# Designing a minibinder against gluconokinase

Our target is gluconokinase from Pseudomonadota.

Target sequence: MSGALVVMGVSGCGKSTLAKAIAVALGWHFIEGDDCHPASNIAKMRAGIPLCDSDRWPFLNSVAATLRRYVDVGAVASCSALRLSYRDRIRAECCQVRFVLPVVSPDCLKARMASREGHFMPVSLLESQIASLELPTATEQAIYVDGAASTAEQVRQALSALGPNARAKSGTSSLPHRSAGSGAV

Starting binder: MSIREEYEELLKFLEEDEEFFKANPNAYIPYRFAKKQYEKGLKNDELMKYALKYGLALVDYKKYMEAKQ

This is the structural model for those sequences.
């Protein structure tokens, strides 16, 4: 069984939570995209210095290489991937990848950010991310989920959209138990 | 044409098309999102532009699927 998914979108849309939950349901490997940053990016982020595009290319290459490494057993990564050029870079290394986009209203995003203690993001930064978001093109065949729904419902929507291209893992090769996905029937 | 008027025109072109959504049920999610944002009457132009992106993406997708067959 092979496949690759990236859960994309702006900050606050629930990328990592959804990516983990989809990976569990499929019996696929989960990749936390932020773990793919080179040490220099981590140093900038610790210093409060914003990343530029030249910082992003090595990071995106690493996400793509990690996806390709696991594509034969299936992988789901979290990665904002807001621009088409970033998604094209990932596809160039892992051509099987499909993108999952949680759809969340701007008001919901603002409310989530206002309620988060200790992780402050100014409204101007959210507006910048929204402005940067280039929605998937028609040829990308992206998967949409309702980002205002529960994580379980978003997983159900994602799996439904994968349809006949998705196979439930029966507990072979990649996991020691058969508790995720089809095992939860 | 105002952002609101453009949004209305997009929703009218996308109005619930049973054959399209039956063949492409995942597209219903961004469709319902765009429709709900219009019905709520968004008051911030930047947030309305965000919702409009989904309407435009759906028109493009519908054209692509129709041409593909």
């Amino acid at each position: 069984m092979s496949g690759a998914l990236v859960v994309m979108g702006v900050s606050g849309c629930g990328k990592s939570t959804l990516a983990k939950a989809i990976a569990v349901a499929l019996g696929w490997h989960f990749i936390e995209g932020d773990d793919c940053h080179p040490a220099s990016n981590i140093a900038k982020m610790r210093a409060g210095i914003p990343l530029c595009d030249s910082d992003r290319w090595p990071f995106l290459n690493s996400v793509a290489a990690t996806l390709r490494r696991y594509v034969d057993v299936g992988a789901v990564a979290s990665c904002s991937a807001l621009r088409l050029s970033y998604r094209d870079r990932i596809r160039a290394e892992c051509c099987q990848v499909r993108f999952v986009l949680p759809v969340v209203s701007p008001d919901c995003l603002k409310a989530r950010m206002a309620s988060r203690e200790g992780h402050f993001m100014p409204v101007s930064l959210l507006e910048s991310q929204i402005a940067s978001l280039e929605l998937p093109t028609a040829t990308e065949q992206a998967i949409y989920v309702d980002g205002a729904a529960s994580t379980a419902e978003q997983v159900r929507q994602a799996l439904s959209a994968l349809g006949p291209n998705a196979r439930a893992k029966s507990g072979t090769s990649s996991l020691p138990h058969r508790s995720a996905g089809s095992g939860a029937v | 044409m105002s952002i609101r008027e453009e949004y209305e025109e997009l929703l009218k072109f996308l109005e619930e098309d049973e054959e399209f959504f039956k063949a492409n049920p995942n597209a219903y999610i961004p469709y319902r999102f765009a429709k709900k944002q219009y019905e709520k009457g968004l008051k911030n132009d930047e947030l309305m532009k965000y919702a409009l992106k989904y309407g435009l993406a759906l028109v493009d997708y519908k054209k692509y699927m129709e041409a593909k067959q």

Every structure here is a prediction, and the effect of each sequence change is inferred from computation rather than measured.

## 1. Binder positions 33, 50 and 57

Let's begin with F33→L + Y50→M + A57→E, which is predicted to weaken binding greatly. The model cannot place this mutant reliably, so we reason from the original contacts. On the target, F33 lies across V103, V104 and S105, Y50 hydrogen-bonds to the V104 backbone, and A57 touches L135. Removing both rings and putting a charge beside a leucine could each contribute. The starting binder remains the current lead.

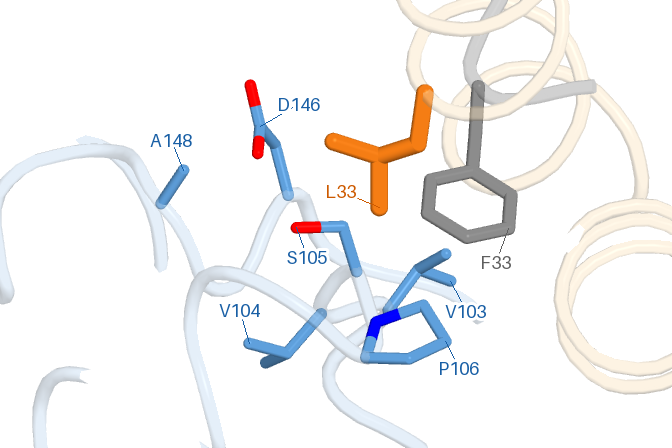
F33→L laid onto the earlier pose near target V103, V104 and S105, with the old side chain gray, the new one orange and target residues blue. Only one of the repeated predictions is pictured each time, with dashes for its possible hydrogen bonds; some don't hold up in repeat predictions, and the text doesn't count them.

## 2. Binder positions 26, 30, 53 and 61

With N26→L + P30→F + K53→E + Y61→G, predicted binding again falls sharply, and no dependable pose emerges. In the current lead, N26 hydrogen-bonds to the backbone of target Y144, and K53 to that of target I130 and L133. Neither leucine nor glutamate can donate such bonds from its side chain. We also disturb P30 against target Y144 and Y61 against target A138, so there are several suspects.

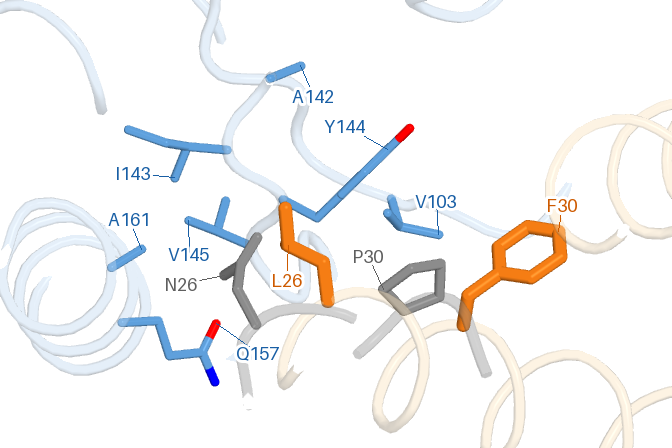
N26→L + P30→F laid onto the earlier pose near target I143, Y144 and A161.

## 3. Binder positions 30, 57 and 68

Next comes P30→Q + A57→G + K68→A. Predicted binding is much reduced, with no trustworthy placement. K68 only grazes target Q141, so I would look first at the other replacements. Glutamine puts a flexible polar group where proline meets target Y144, while glycine removes the methyl touching target L135 and may loosen the helix.

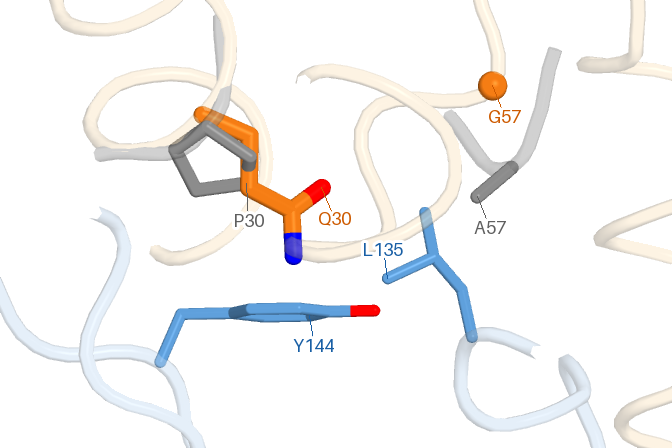
P30→Q + A57→G laid onto the earlier pose beside target L135 and Y144.

## 4. Binder positions 30, 53 and 61

The mutant P30→A + K53→R + Y61→A is predicted to weaken binding. Alanine 30 still touches target Y144. Arginine keeps the backbone hydrogen bonds to target I130 and L133 but loses lysine's packing against L135, and alanine 61 hardly reaches target A138. Thinner packing may be the cost, though we cannot assign it to one replacement.

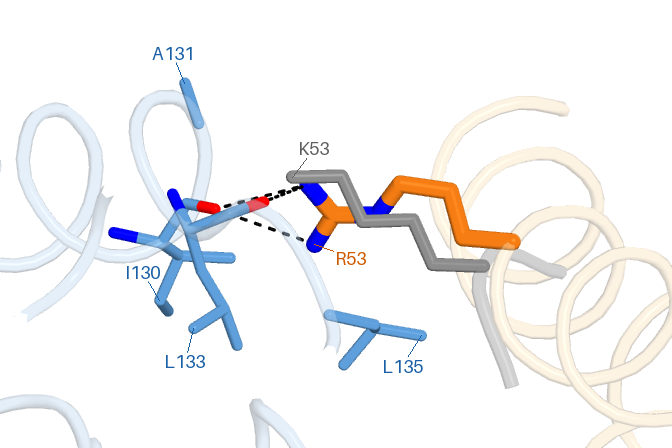
K53→R beside target I130, L133 and L135.

## 5. Binder positions 37, 57 and 64

Now take Q37→E + A57→M + Y64→L. Predicted binding is improved, and this becomes the current lead. Glutamate 37 rests against target S105, which glutamine only brushed. Methionine 57 reaches target Y144, plausibly because its long, flexible, nonpolar chain can span the gap. Leucine 64 keeps tyrosine's contacts with target A138 and T139.

Elsewhere, binder N26 trades packing on target Y144 for a hydrogen bond to the A142 backbone, and binder Y61 eases off target A138. The credit belongs to the set.

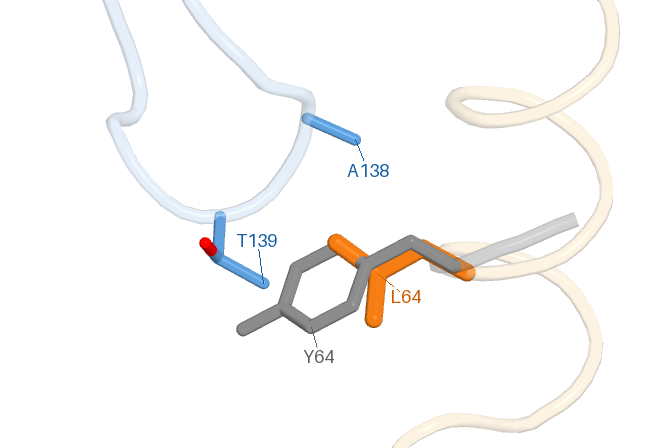
Y64→L beside target A138 and T139.

## 6. Binder positions 33, 40, 46 and 47

For F33→A + K40→Y + E46→P + L47→I, the prediction is far weaker binding. Alanine 33 barely reaches target V103, and tyrosine 40 finds no steady partner. Proline 46 touches target V123 but gives up a salt bridge to K110, and may strain its helix. Isoleucine 47 stays on target P106. The whole binder shifts, losing Y50's hydrogen bond and some packing by N26 and I29, which suggests the damage spreads.

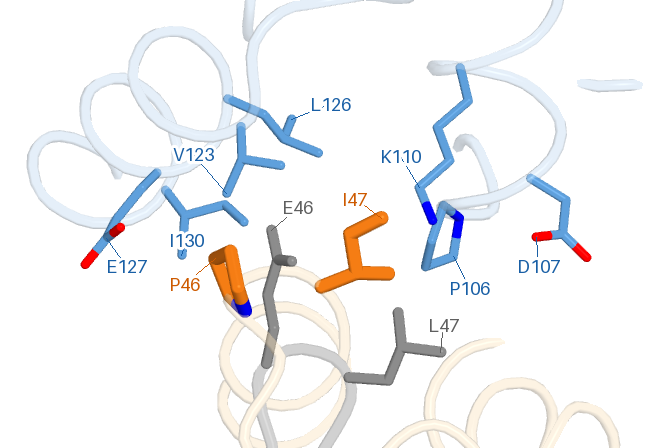
E46→P + L47→I near target P106, K110, V123 and E127.

## 7. Binder positions 33, 60 and 61

F33→I + D60→Y + Y61→H is predicted to weaken binding severely, and its pose is uncertain. D60 and Y61 only skim target A138, whereas F33 covers target V103 through S105. Isoleucine is hydrophobic too, but its branched shape may be a poor substitute for a flat ring.

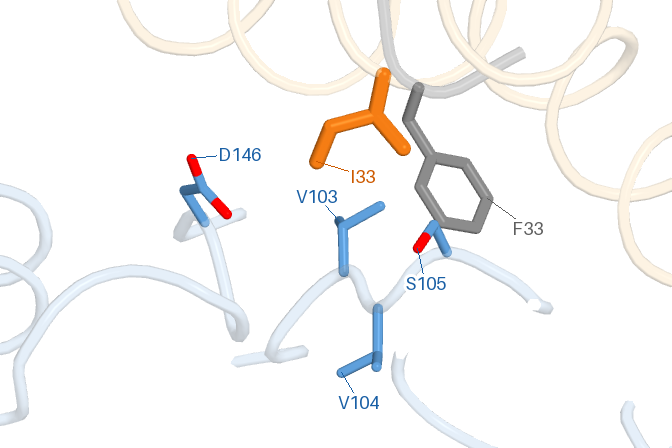
F33→I beside target V103, V104 and S105.

## 8. Binder positions 17, 36, 47 and 61

Here we have D17→E + K36→E + L47→E + Y61→E. This is predicted to strengthen binding, so all four glutamates join the current lead. Positions 17 and 36 have no steady target contact before or after, and 61 still just grazes target A138. Position 47 leaves target P106 and sits near the like-charged D107, although a similar pairing between binder E46 and target E127 disappears. These contacts don't readily explain the gain.

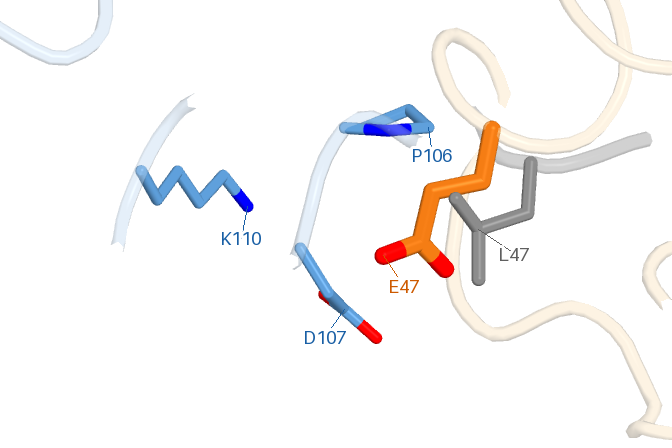
L47→E near target P106, D107 and K110.

## 9. Binder positions 26, 33 and 61

With N26→Q + F33→G + E61→D, predicted binding drops steeply and the model settles on no reliable arrangement. Glutamine keeps the amide, but its extra length may misalign the hydrogen bonds to the target backbone at A142 and Y144. Glycine removes all side-chain packing at 33. Either seems a likelier cause than shortening peripheral E61.

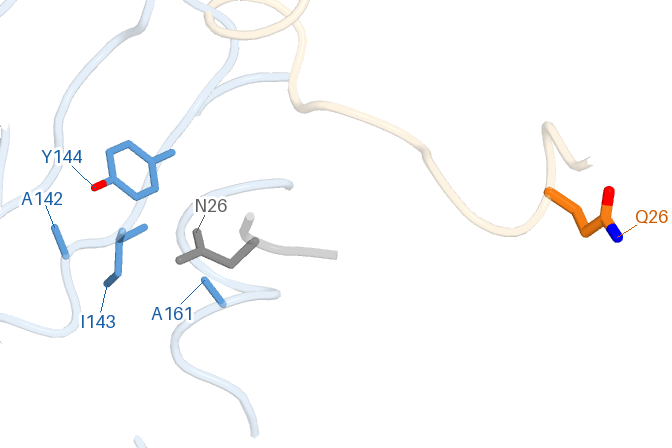
N26→Q laid onto the earlier pose near target A142, I143, Y144 and A161.

## 10. Binder positions 46, 52 and 64

E46→A + L52→I + L64→Y leaves predicted binding essentially unchanged, so we keep the current lead. Alanine 46 now touches target E127, position 52 stays out of contact, and tyrosine 64 covers target A138 and T139 as leucine does. Binder E47 gains a salt bridge to target K110 and packing on P106, and binder I29 reaches target V103, while N26 loses target A161. New contacts, you see, need not mean a net gain.

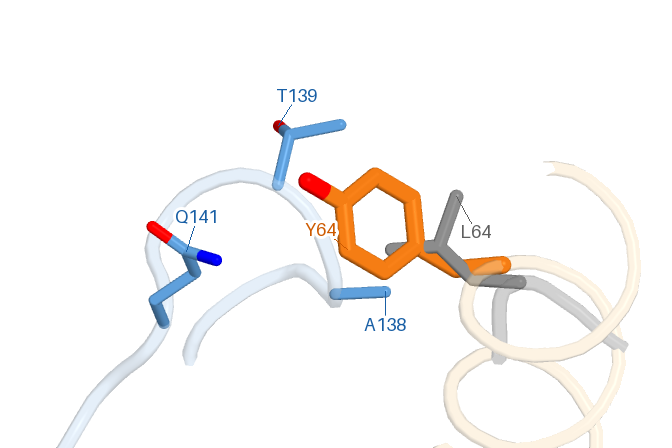
L64→Y near target A138, T139 and Q141.

## 11. Binder positions 46, 47 and 54

Predicted binding also holds about level for E46→S + E47→D + Y54→F, and the current lead stays. Serine 46 brushes target E127, and aspartate 47 remains near the like-charged target D107. Phenylalanine 54 packs against target V103 and L135 just as tyrosine does, suggesting that the hydroxyl is dispensable on this nonpolar patch.

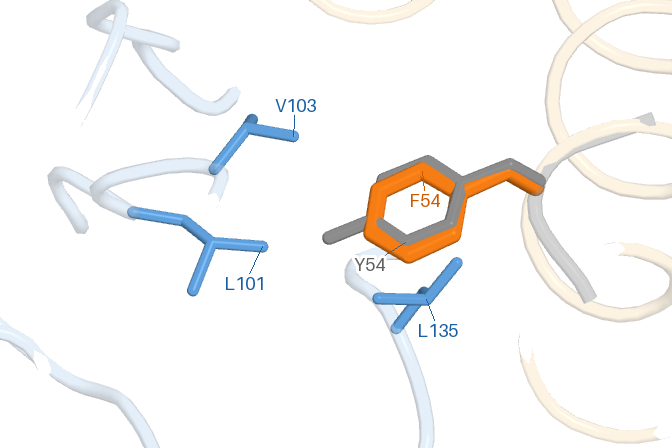
Y54→F near target L101, V103 and L135.

## 12. Binder positions 50, 60 and 61

What about Y50→N + D60→E + E61→F? Predicted binding is about the same, and we carry nothing forward. Asparagine 50 keeps target P106 but loses both the V104 hydrogen bond and the packing on I130. Positions 60 and 61 still only skim target A138. Nothing visible compensates, so Y50 appears less essential than its contacts suggest.

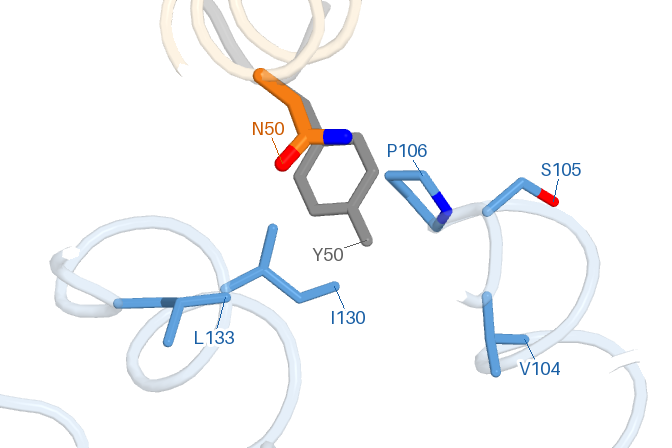
Y50→N near target V104, P106 and I130.

## 13. Binder positions 37, 46 and 61

E37→S + E46→R + E61→P brings a large reduction in predicted binding. Position 37 loses its light touch on target S105 and P106, and neither arginine 46 nor proline 61 finds a steady partner. The pose shifts, and binder L64 comes off target A138 and T139. Proline lacks the backbone NH that a helix uses, so it may distort the stretch carrying L64.

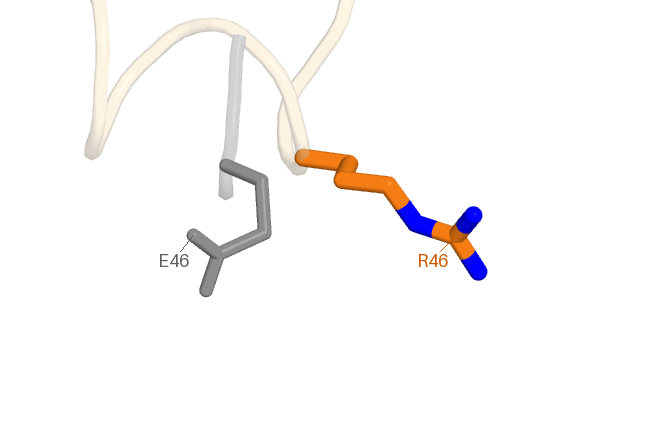
E46→R, with the old binder laid onto the new pose and no target residue close enough to draw.

## 14. Binder positions 26, 40 and 61

The combination N26→Y + K40→P + E61→Q is predicted to bind much more weakly. Tyrosine 26 retains target A161 but loses I143 and the backbone hydrogen bonds to A142 and Y144. Proline 40 removes a salt bridge to target D107 and may disrupt its own helix. Glutamine 61 still grazes target A138, so the lost polar contacts are the more plausible explanation.

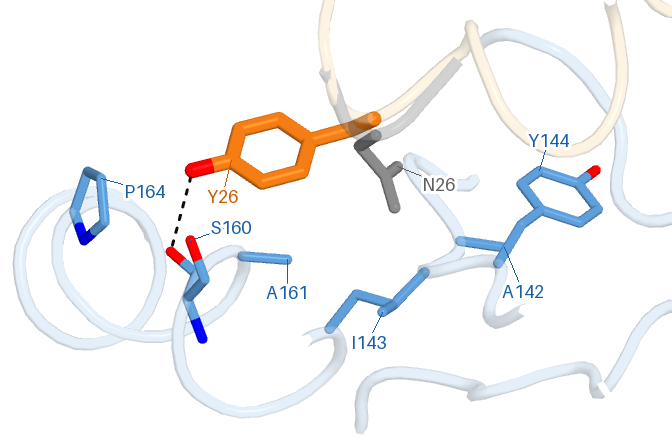
N26→Y near target A142, I143, Y144 and A161.

## 15. Binder positions 33, 37, 57 and 61

For F33→Y + E37→K + M57→S + E61→P, predicted binding is greatly reduced and the placement is unreliable. Tyrosine adds a hydroxyl where F33 meets target V103 through S105, and lysine reverses the charge near S105. Serine is probably too short and polar to replace methionine against target L135 and Y144. With proline in the helix as well, we cannot separate the causes.

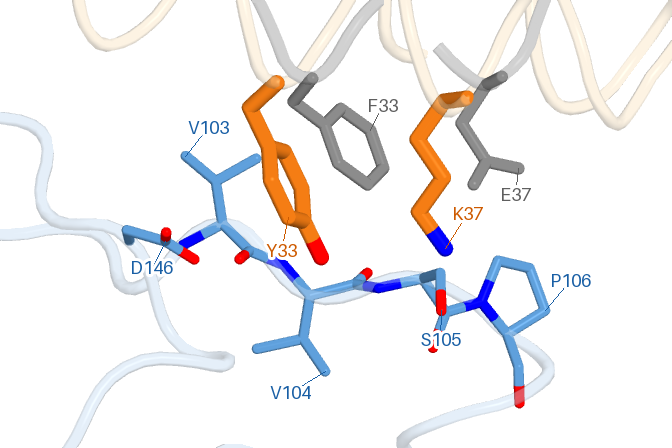
F33→Y + E37→K laid onto the earlier pose near target V103, V104, S105 and P106.

## 16. Binder positions 30, 50, 53 and 57

P30→F + Y50→F + K53→V + M57→I is predicted to weaken binding substantially. Phenylalanine 30 adds a contact with target V103, but binder Y54 loses that partner. Phenylalanine 50 keeps only target P106, valine 53 forfeits the hydrogen bonds to target I130 and L133, and isoleucine 57 no longer reaches target Y144. Asparagine at 50 shed the same contacts as phenylalanine with little predicted effect, so I suspect the other positions more.

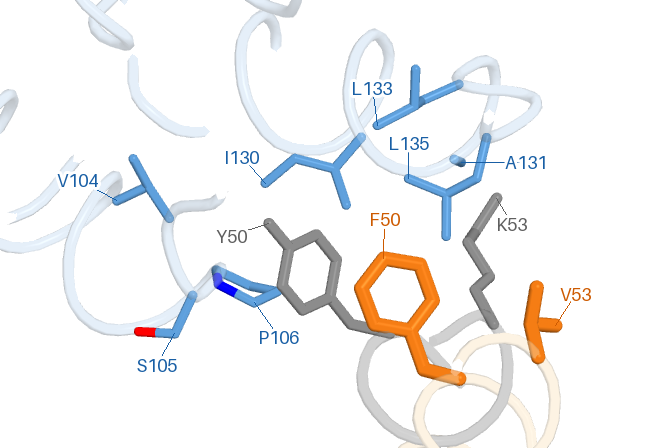
Y50→F + K53→V near target V104, P106, I130, L133 and L135.

## What this target wants

Our best design is mutant 8, with a confidently modelled interface and stronger predicted binding than the start. It carries D17→E + K36→E + Q37→E + L47→E + A57→M + Y61→E + Y64→L.

Final binder: MSIREEYEELLKFLEEEEEFFKANPNAYIPYRFAKEEYEKGLKNDEEMKYALKYGLMLVDEKKLMEAKQ

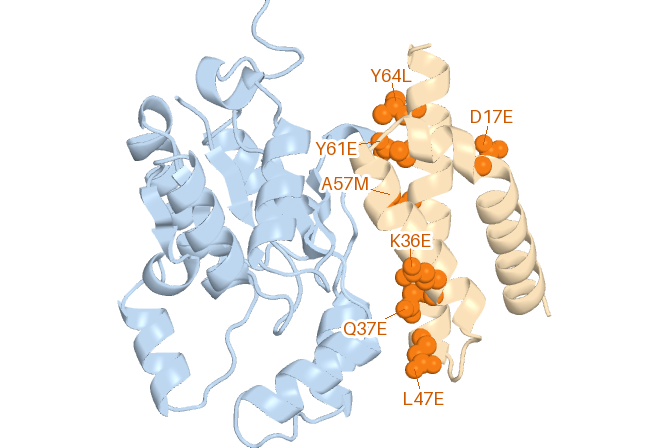
The final complex, with the target pale blue, the binder pale orange and side chains that differ from the start as orange spheres.

The predictions favor nonpolar packing flanked by hydrogen bonds to the target's backbone. On the binder's second helix, that means a short amide, N26, for target A142 and Y144, compact P30 against Y144, and the F33 ring over V103 through S105. Binder I29, never varied, lies along target Y144 to D146. On the third helix, they favor K53 donating to target I130 and L133, an aromatic at 54 against V103 and L135, and flexible, nonpolar M57 spanning L135 and Y144.

There appears to be more freedom elsewhere. Binder position 64 accepts leucine or tyrosine, 50 can take asparagine, and 46, 47 and 61 each allow some variation.

The predictions argue against prolines at 40, 46 or 61, and against replacing N26, P30, F33 or K53. Every mutant that does so has weaker predicted binding, although each carries other replacements too, so no single residue is shown to be indispensable.